# Designing an antibody Fv against a Vibrionaceae DNA ligase

A histidine in a loop near the target's N-terminus is the landmark of this site, with a phenylalanine and several cysteines around it. The target is a DNA ligase from Vibrionaceae, possibly just one domain of it, and the binder is an antibody Fv. Nothing here has been made or assayed, so all structures and binding effects are predictions.

Target sequence: MNQNVCPHCSSELSWKNDQYYCDFCQQSVLKKAVCPDCQSTMEKLQACGSASYFCHSCNELKSKSRVQICFEMMD

Starting design: VH: QVQLVQSGAEVKKPGSSVKVSCKASGGNFRRDPISWVRQAPGQGLEWMGGIIPGLGRTNYAQKFQGRVTITADESTSTAYMELSSLRSEDTAVYYCARASPRLHAHVFDYWGRGTLVTVSS VL: DIQMTQSPSTLSASVGDRVTITCRASEGVYDFVAWYQQKPGKAPKLLIYKASTLYSGVPSRFSGSRSGTEFTLTISSLQPDDFATYYCQQYATTSTTFGGGTKVEIK

The predicted pose of the binder on its target:
Amino acid sequence: MNQNVCPHCSSELSWKNDQYYCDFCQQSVLKKAVCPDCQSTMEKLQACGSASYFCHSCNELKSKSRVQICFEMMD
Amino acid sequence: QVQLVQSGAEVKKPGSSVKVSCKASGGNFRRDPISWVRQAPGQGLEWMGGIIPGLGRTNYAQKFQGRVTITADESTSTAYMELSSLRSEDTAVYYCARASPRLHAHVFDYWGRGTLVTVSS
Amino acid sequence: DIQMTQSPSTLSASVGDRVTITCRASEGVYDFVAWYQQKPGKAPKLLIYKASTLYSGVPSRFSGSRSGTEFTLTISSLQPDDFATYYCQQYATTSTTFGGGTKVEIK
């Protein structure tokens, strides 16, 4: 997993207005944090300018450096 | 509304080729991926490959690499799948399928009716 | 390629029954699983994508879930229109693959 690509057309994503965007598809793309152990979508927990990632399936926090990234088309 | 209209049934001899067409109407032909999925009689679904028409970008299942060619003609909004070196086990219904904009390329929300290709001597 | 092992291959049920169909992926596929319904002589219809997201226009009696690499399609109360063959599909890799199908028949 090495590039930010559009799930619809595989084109490289740009960064616009605090979100990922596919110029070819003309659609925003959501970045998701995925558990490195079970691949469930994790909940981002924000506190005082820092972020932690919680996996509900594992019932434990996961270190930010281990988080896997997936992309999903937005409306 | 999106519709996919496929060419008619074909009977082919072993060793020949077949080219099936899929004419799209509605939606944005240029941007939406079109895939080809086949189903042998009484069997399950098998993805063969796909194309993003506006980019000409193709991807093929390894099993069909070298035998399948998928193309698109934006002027007629038509995708094509050509399968060469036909064998009896290539007898199947061949579907074209489309992913709408809010979906991953391989999530198929629109399908053609299918084209029966029979390979026999 | 990632194999999708679907079970059962055939299921007999009555109208009103709760029906559960299972797919197991040979590797992790995240939540990138879709479910399709197919009736004889017809093209498949999309029911669910992202493991649990119901496609527009699909009745709410259909639902999907994931536990690890095991994915489940549930029909909460089977209707006459639901007698069909169901397929799961993983789309986590560039070579998407389908399960072998589950035929739901009238008992």
């Amino acid at each position: 997993m090495n590039q930010n690509v559009c799930p619809h057309c595989s084109s490289e994503l740009s960064w616009k207005n605090d979100q990922y965007y596919c110029d070819f598809c003309q659609q925003s793309v959501l970045k998701k944090a995925v558990c490195p152990d079970c691949q469930s979508t994790m909940e981002k927990l924000q506190a005082c300018g820092s972020a932690s990632y919680f996996c509900h399936s594992c019932n434990e926090l996961k270190s930010k450096s281990r988080v896997q990234i997936c992309f999903e088309m937005m409306d | 509304q999106v519709q996919l209209v496929q060419s008619g049934a074909e009977v082919k001899k072993p060793g020949s080729s077949v080219k099936v067409s899929c004419k799209a109407s509605g939606g944005n032909f240029r941007r939406d991926p079109i895939s080809w999925v086949r189903q042998a009689p009484g069997q399950g679904l098998e993805w063969m490959g796909g194309i993003i028409p506006g980019l000409g970008r193709t991807n093929y299942a390894q099993k069909f690499q070298g035998r399948v060619t998928i193309t698109a003609d934006e002027s007629t909004s038509t995708a094509y799948m050509e399968l060469s070196s036909l064998r009896s086990e290539d007898t199947a219904v061949y579907y074209c399928a489309r992913a709408s904009p809010r979906l991953h390329a391989h999530v198929f929300d629109y399908w053609g009716r299918g084209t029966l290709v029979t390979v026999s001597s | 390629d990632i194999q999708m092992t679907q079970s059962p291959s055939t299921l007999s049920a009555s109208v009103g029954d709760r029906v559960t169909i299972t797919c197991r992926a040979s590797e992790g596929v995240y939540d990138f699983v879709a479910w399709y319904q197919q009736k004889p002589g017809k093209a498949p219809k999309l029911l669910i994508y992202k493991a649990s997201t119901l496609y527009s226009g699909v009745p709410s009696r259909f639902s999907g879930s994931r536990s690890g690499t095991e994915f489940t399609l549930t029909i909460s109360s089977l209707q006459p229109d639901d007698f069909a063959t169901y397929y799961c599909q993983q789309y986590a890799t560039t070579s998407t693959t389908f399960g072998g199908g589950t035929k739901v028949e009238i008992k």

Numbering runs sequentially along each chain, not by an antibody scheme. At the start, the heavy chain surrounds that histidine, target His8, and covers target Phe24. The light chain meets a second patch around target Gln39, Cys70 and Glu72. Each mutant is built on, and compared with, the best design so far.

## Heavy-chain H104S

His104, in CDR-H3, rests against target Pro7. Swapping it for serine is expected to hurt. Ser104 only grazes target Pro7, His8 and Met73, probably because it is too short to cover the proline ring as the imidazole does.

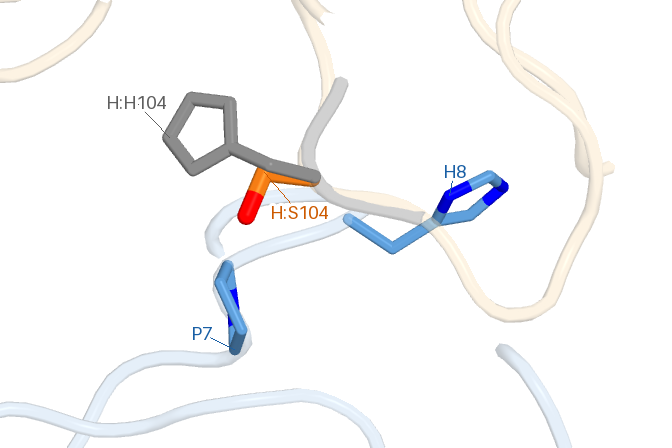
Heavy-chain H104S near target Pro7 and His8, with the old side chain in gray, the new one in orange and target residues in blue. In every panel, a dashed line is a polar contact in that particular model; a bond that most other predictions lack is treated as absent in the text.

## Light-chain Y30L

Tyr30, in CDR-L1, lies against target Val34, Gln39 and Cys70, and its backbone hydrogen-bonds to Gln39. The leucine mutant ranks lower. Leu30 keeps Val34 and Cys70 and reaches target Gln68, but loses Gln39. Light-chain Arg66 also trades its bonds to target Cys38 and Ser40 for one to Gln39. Hydrophobicity alone seems insufficient here, and the broad ring may help seat the loop.

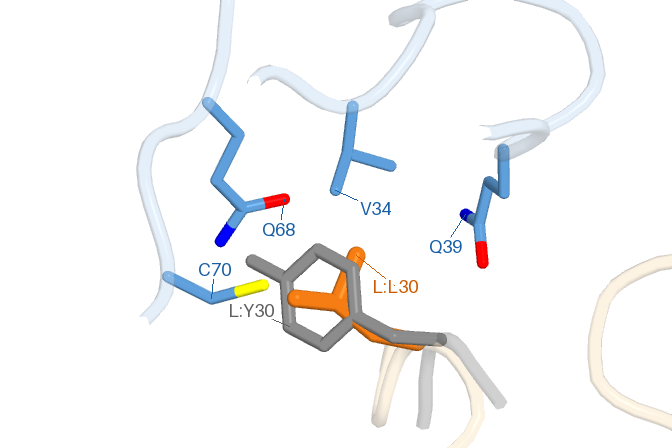
Light-chain Y30L with target Val34, Gln39, Gln68 and Cys70.

## Heavy-chain S100W

Ser100, in CDR-H3, makes only glancing contact with target His8. Tryptophan here is disfavored by the calculation. Its backbone gains a hydrogen bond to His8, but heavy-chain Arg31 and Asp32 lose theirs, which suggests that the indole disturbs the loops gathered around the histidine.

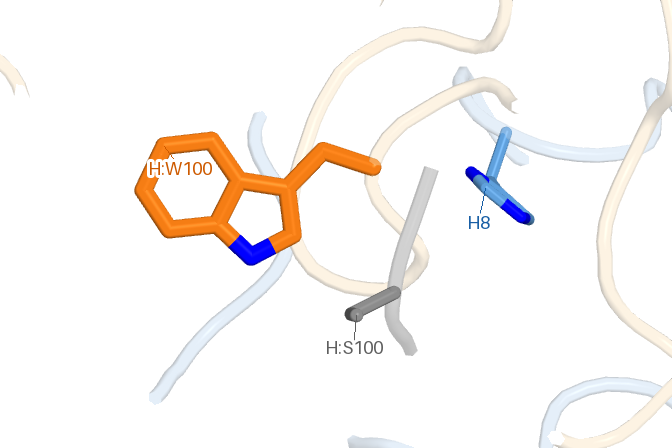
Heavy-chain S100W beside target His8.

## Heavy-chain A99G and S100D

Ala99 and Ser100 both sit at the fringe of target His8. With glycine and aspartate in their places, the Fv is expected to be a much weaker binder. The modelled complex is too uncertain to read contacts from. Extra flexibility or a poorly accommodated charge could be responsible, but the two swaps cannot be separated.

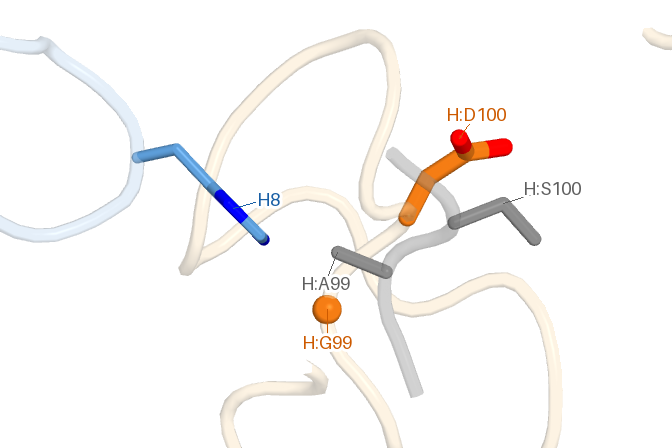
Heavy-chain A99G and S100D near target His8.

## Heavy-chain G54S

Gly54, in CDR-H2, just brushes target Phe24. Serine is expected to reduce affinity. This mutant has no reliable placement on the target, so contacts offer no explanation. The turn may need a backbone geometry that glycine adopts more easily.

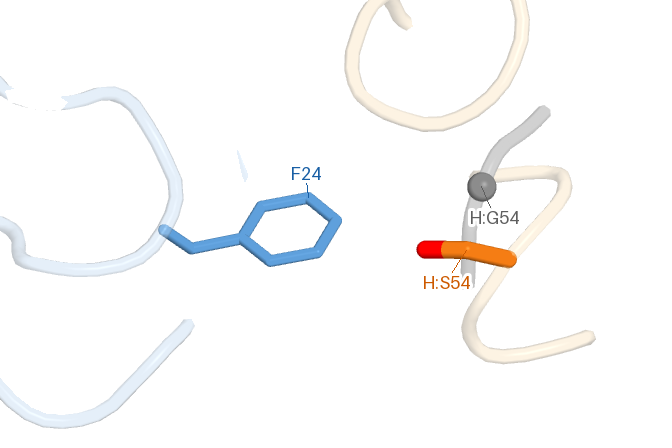
Heavy-chain G54S next to target Phe24.

## Heavy-chain R102P

Arg102, in CDR-H3, leans on target Asp75. The proline mutant ranks lower. Pro102 only skims target Gln27, Met73, Met74 and Asp75. Heavy-chain Pro101 gains contact with target His8, while heavy-chain Arg31 loses target Gln26 and its bond to the Phe24 backbone. Proline's constrained backbone may reshape the loop at its neighbor's expense.

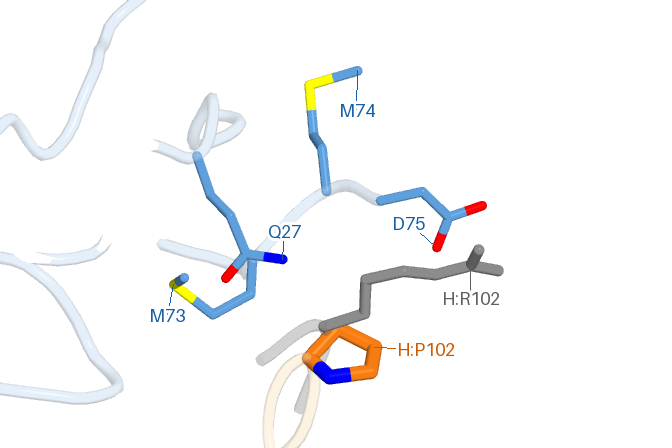
Heavy-chain R102P with target Gln27, Met73, Met74 and Asp75.

## Light-chain D31N

Asp31, in CDR-L1, forms a salt bridge with target Lys32. Replacing it with asparagine is expected to enhance affinity, and this mutant becomes the best design so far.

Asn31 merely grazes target Glu72. The Lys32 bridge disappears, as does the one between light-chain Lys50 and Glu72. In exchange, light-chain Tyr30 hydrogen-bonds to Glu72 and light-chain Arg66 to the backbone of target Gln39. Removing a negative charge near Glu72 plausibly lets the loop settle better, and exposed salt bridges are often worth little because water competes for both partners.

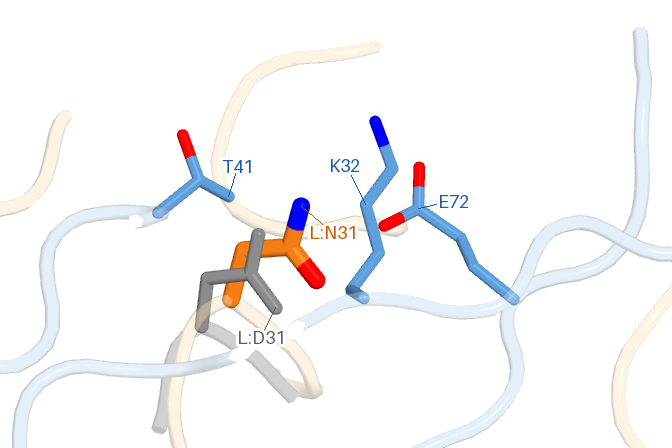
Light-chain D31N with target Lys32, Thr41 and Glu72.

## Heavy-chain H104S again

With D31N in place, heavy-chain His104 still rests against target Pro7. This time serine is expected to hurt a great deal. It makes only faint contact with target Pro7 and His8, and renewed contact between heavy-chain Arg102 and target Asp75 does not compensate. Both backgrounds point to the value of covering Pro7.

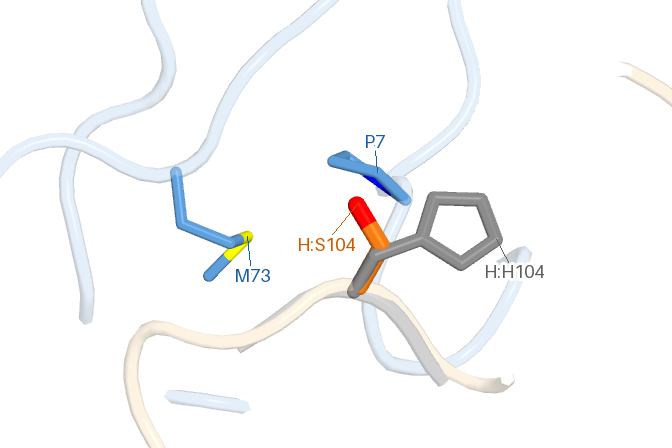
Heavy-chain H104S with target Pro7 and Met73.

## Heavy-chain I52V and L103Y

Ile52, in CDR-H2, sits against target Cys9 and Phe24, while Leu103, in CDR-H3, hydrogen-bonds to target His8 through its backbone. The valine and tyrosine pair is favored by the calculation, and both swaps are carried forward. The new residues make the same contacts as the old ones, so the contacts do not explain the gain, and neither swap can be credited alone.

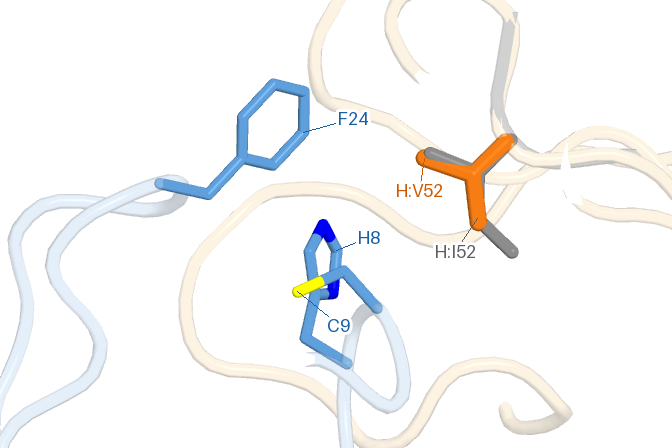
Heavy-chain I52V with target His8, Cys9 and Phe24.

## Heavy-chain P33S

Pro33, in CDR-H1, presses against target His8. Serine is expected to help, and it joins the best design so far. Ser33 hardly reaches His8, but heavy-chain Pro101 now contacts target His8 and Cys25, and light-chain Arg66 bonds to target Ser40. Heavy-chain Arg31 lets go of target Gln26, and heavy-chain Asp32 loses its bond to His8. Removing the rigid ring may let the loops close around the histidine differently.

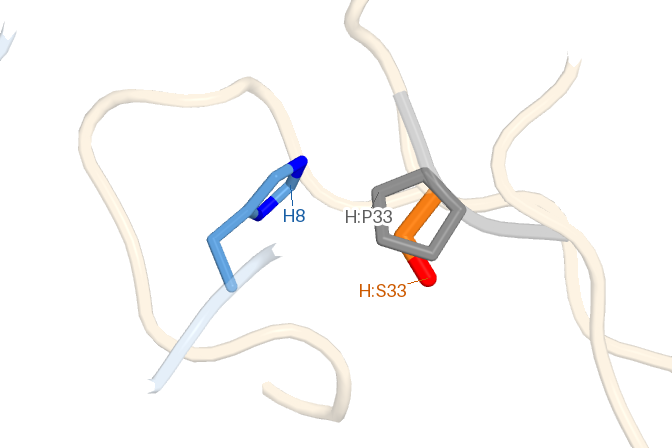
Heavy-chain P33S beside target His8.

## Heavy-chain Y103K and light-chain G28A

Heavy-chain Tyr103 holds a backbone hydrogen bond to target His8, and light-chain Gly28, in CDR-L1, lightly touches target Gln39. The double mutant is expected to be a weaker binder.

Lys103 loses the His8 bond and only brushes target Asp75. Ala28 makes fuller contact with Gln39, but light-chain Val29 loses its backbone bond to that residue, and light-chain Tyr30 loses target Lys32 and Thr41. Both patches are disturbed, so either swap could be responsible.

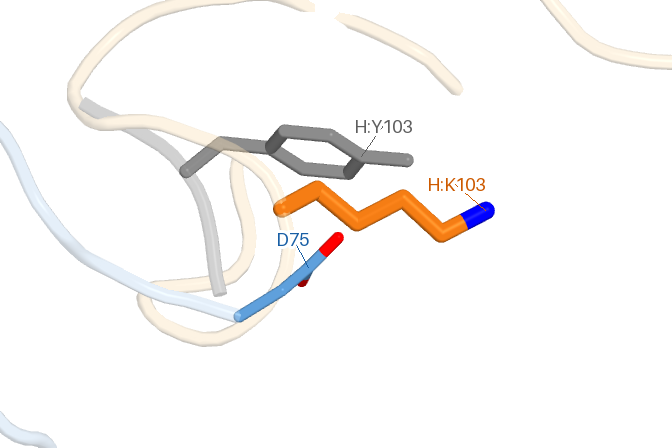
Heavy-chain Y103K near target Asp75, with the old binder laid onto the new pose.

## Heavy-chain S33Y and light-chain G28P

Heavy-chain Ser33 is at the edge of target His8, and light-chain Gly28 at the edge of target Gln39. This combination ranks lower. Despite its size, Tyr33 still only grazes His8. Pro28 lies against Gln39, but light-chain Val29 and Tyr30 both lose their backbone bonds to it. Both replacements of Gly28 coincide with loss of the Val29 bond, hinting that glycine preserves the loop's shape, though neither is tested alone.

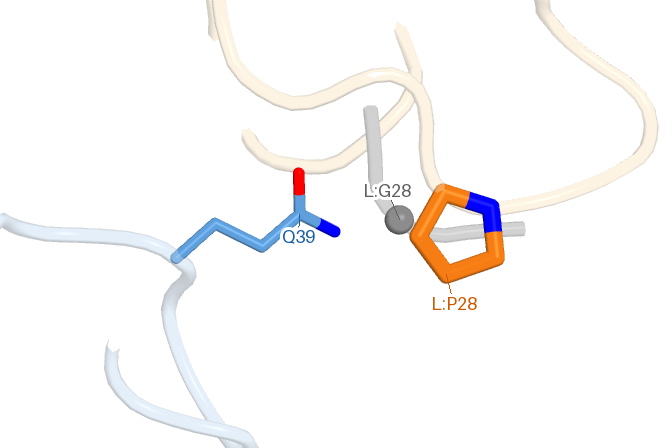
Light-chain G28P beside target Gln39.

## Heavy-chain R57K and light-chain F32H

Heavy-chain Arg57, in CDR-H2, contacts target Ser10 and hydrogen-bonds to Ser11 and the Cys9 backbone. Light-chain Phe32, in CDR-L1, covers target Cys70 and Glu72. Predicted affinity is about unchanged, and the pair is not kept.

Lys57 bonds to the backbones of Cys9 and Ser10. His32 only skims target Phe71 and Glu72, while light-chain Asn31 gains a bond to Glu72. Both swaps may be tolerated, or their effects may cancel.

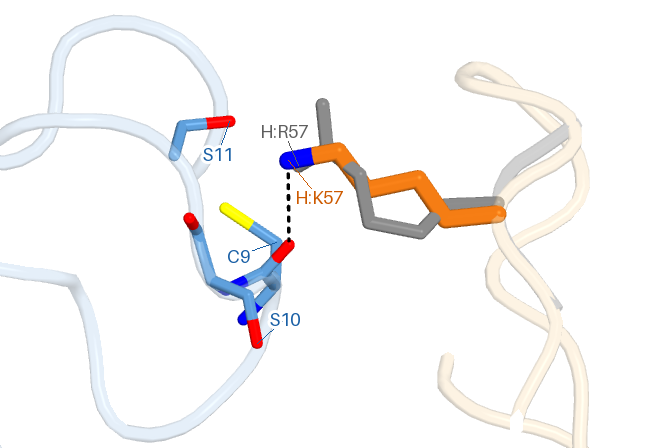
Heavy-chain R57K with target Cys9, Ser10 and Ser11.

## Heavy-chain S33T

Ser33 still has only marginal contact with target His8. The threonine mutant ranks about level, so serine stays. Thr33 hydrogen-bonds to His8, but heavy-chain Pro101 loses its contact there, which looks like an even trade.

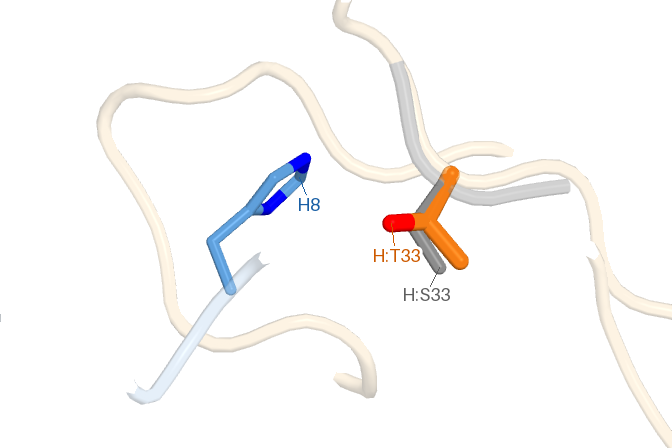
Heavy-chain S33T next to target His8.

## Light-chain V29A

Val29, in CDR-L1, hydrogen-bonds to target Gln39 through its backbone. Alanine is expected to make little difference and is not adopted. The bond survives, although light-chain Arg66 loses its bond to target Ser40. The backbone seems to matter more than side-chain size here.

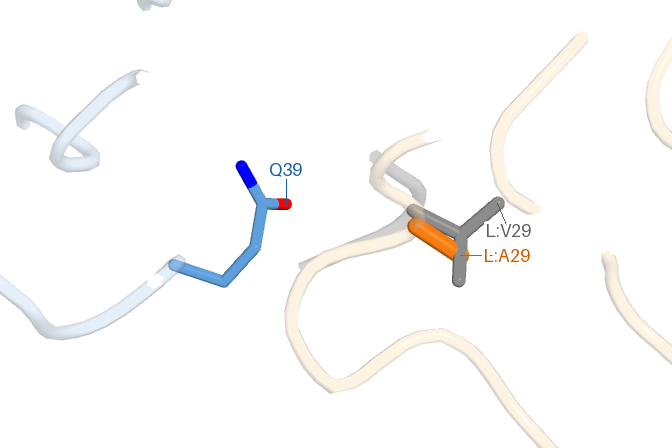
Light-chain V29A beside target Gln39.

## The resulting design

The best design overall carries heavy-chain P33S, I52V and L103Y with light-chain D31N. It ranks far higher than the start, and its interface is modelled with confidence.

Final design: VH: QVQLVQSGAEVKKPGSSVKVSCKASGGNFRRDSISWVRQAPGQGLEWMGGIVPGLGRTNYAQKFQGRVTITADESTSTAYMELSSLRSEDTAVYYCARASPRYHAHVFDYWGRGTLVTVSS VL: DIQMTQSPSTLSASVGDRVTITCRASEGVYNFVAWYQQKPGKAPKLLIYKASTLYSGVPSRFSGSRSGTEFTLTISSLQPDDFATYYCQQYATTSTTFGGGTKVEIK

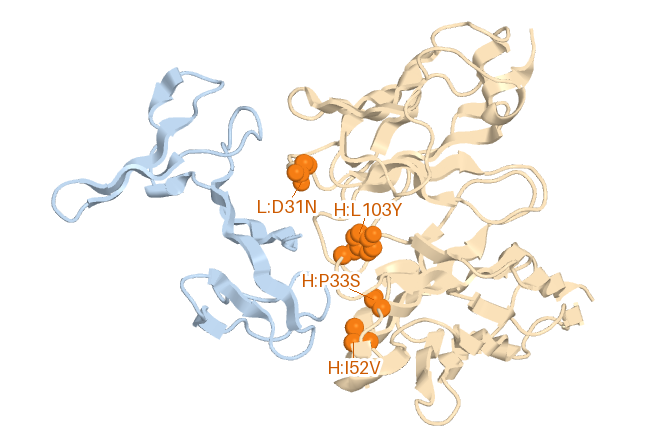
The whole final complex, with the target in pale blue, the binder in pale orange and side chains that differ from the start as orange spheres.

## What this target wants from a binder

The predictions favor surrounding the target's Pro7–His8 segment with backbone hydrogen bonds, here from heavy-chain Arg31, Ser100, Tyr103 and Ala105. On the heavy chain, they prefer histidine to serine at 104, where it covers target Pro7, and small polar side chains at 33 and 100. Aliphatic heavy-chain Val52 and Leu55 cover target Cys9 and Phe24, and a long basic residue at heavy-chain 57 suits the backbone around target Cys9.

On the light chain, the calculation favors tyrosine at 30, spanning target Lys32, Val34 and Cys70, and neutral asparagine at 31, near target Glu72. The backbones of light-chain Val29 and Tyr30 hold target Gln39, supported by framework Arg66.

The swaps to avoid, going by these predictions, are heavy-chain S100W, R102P, G54S, H104S and the A99G/S100D pair, along with light-chain Y30L. Replacing light-chain Gly28 also looks risky, though that evidence comes only from double mutants. A new contact tends to disappoint when it costs the hydrogen bonds that neighboring residues make to target His8 or Gln39.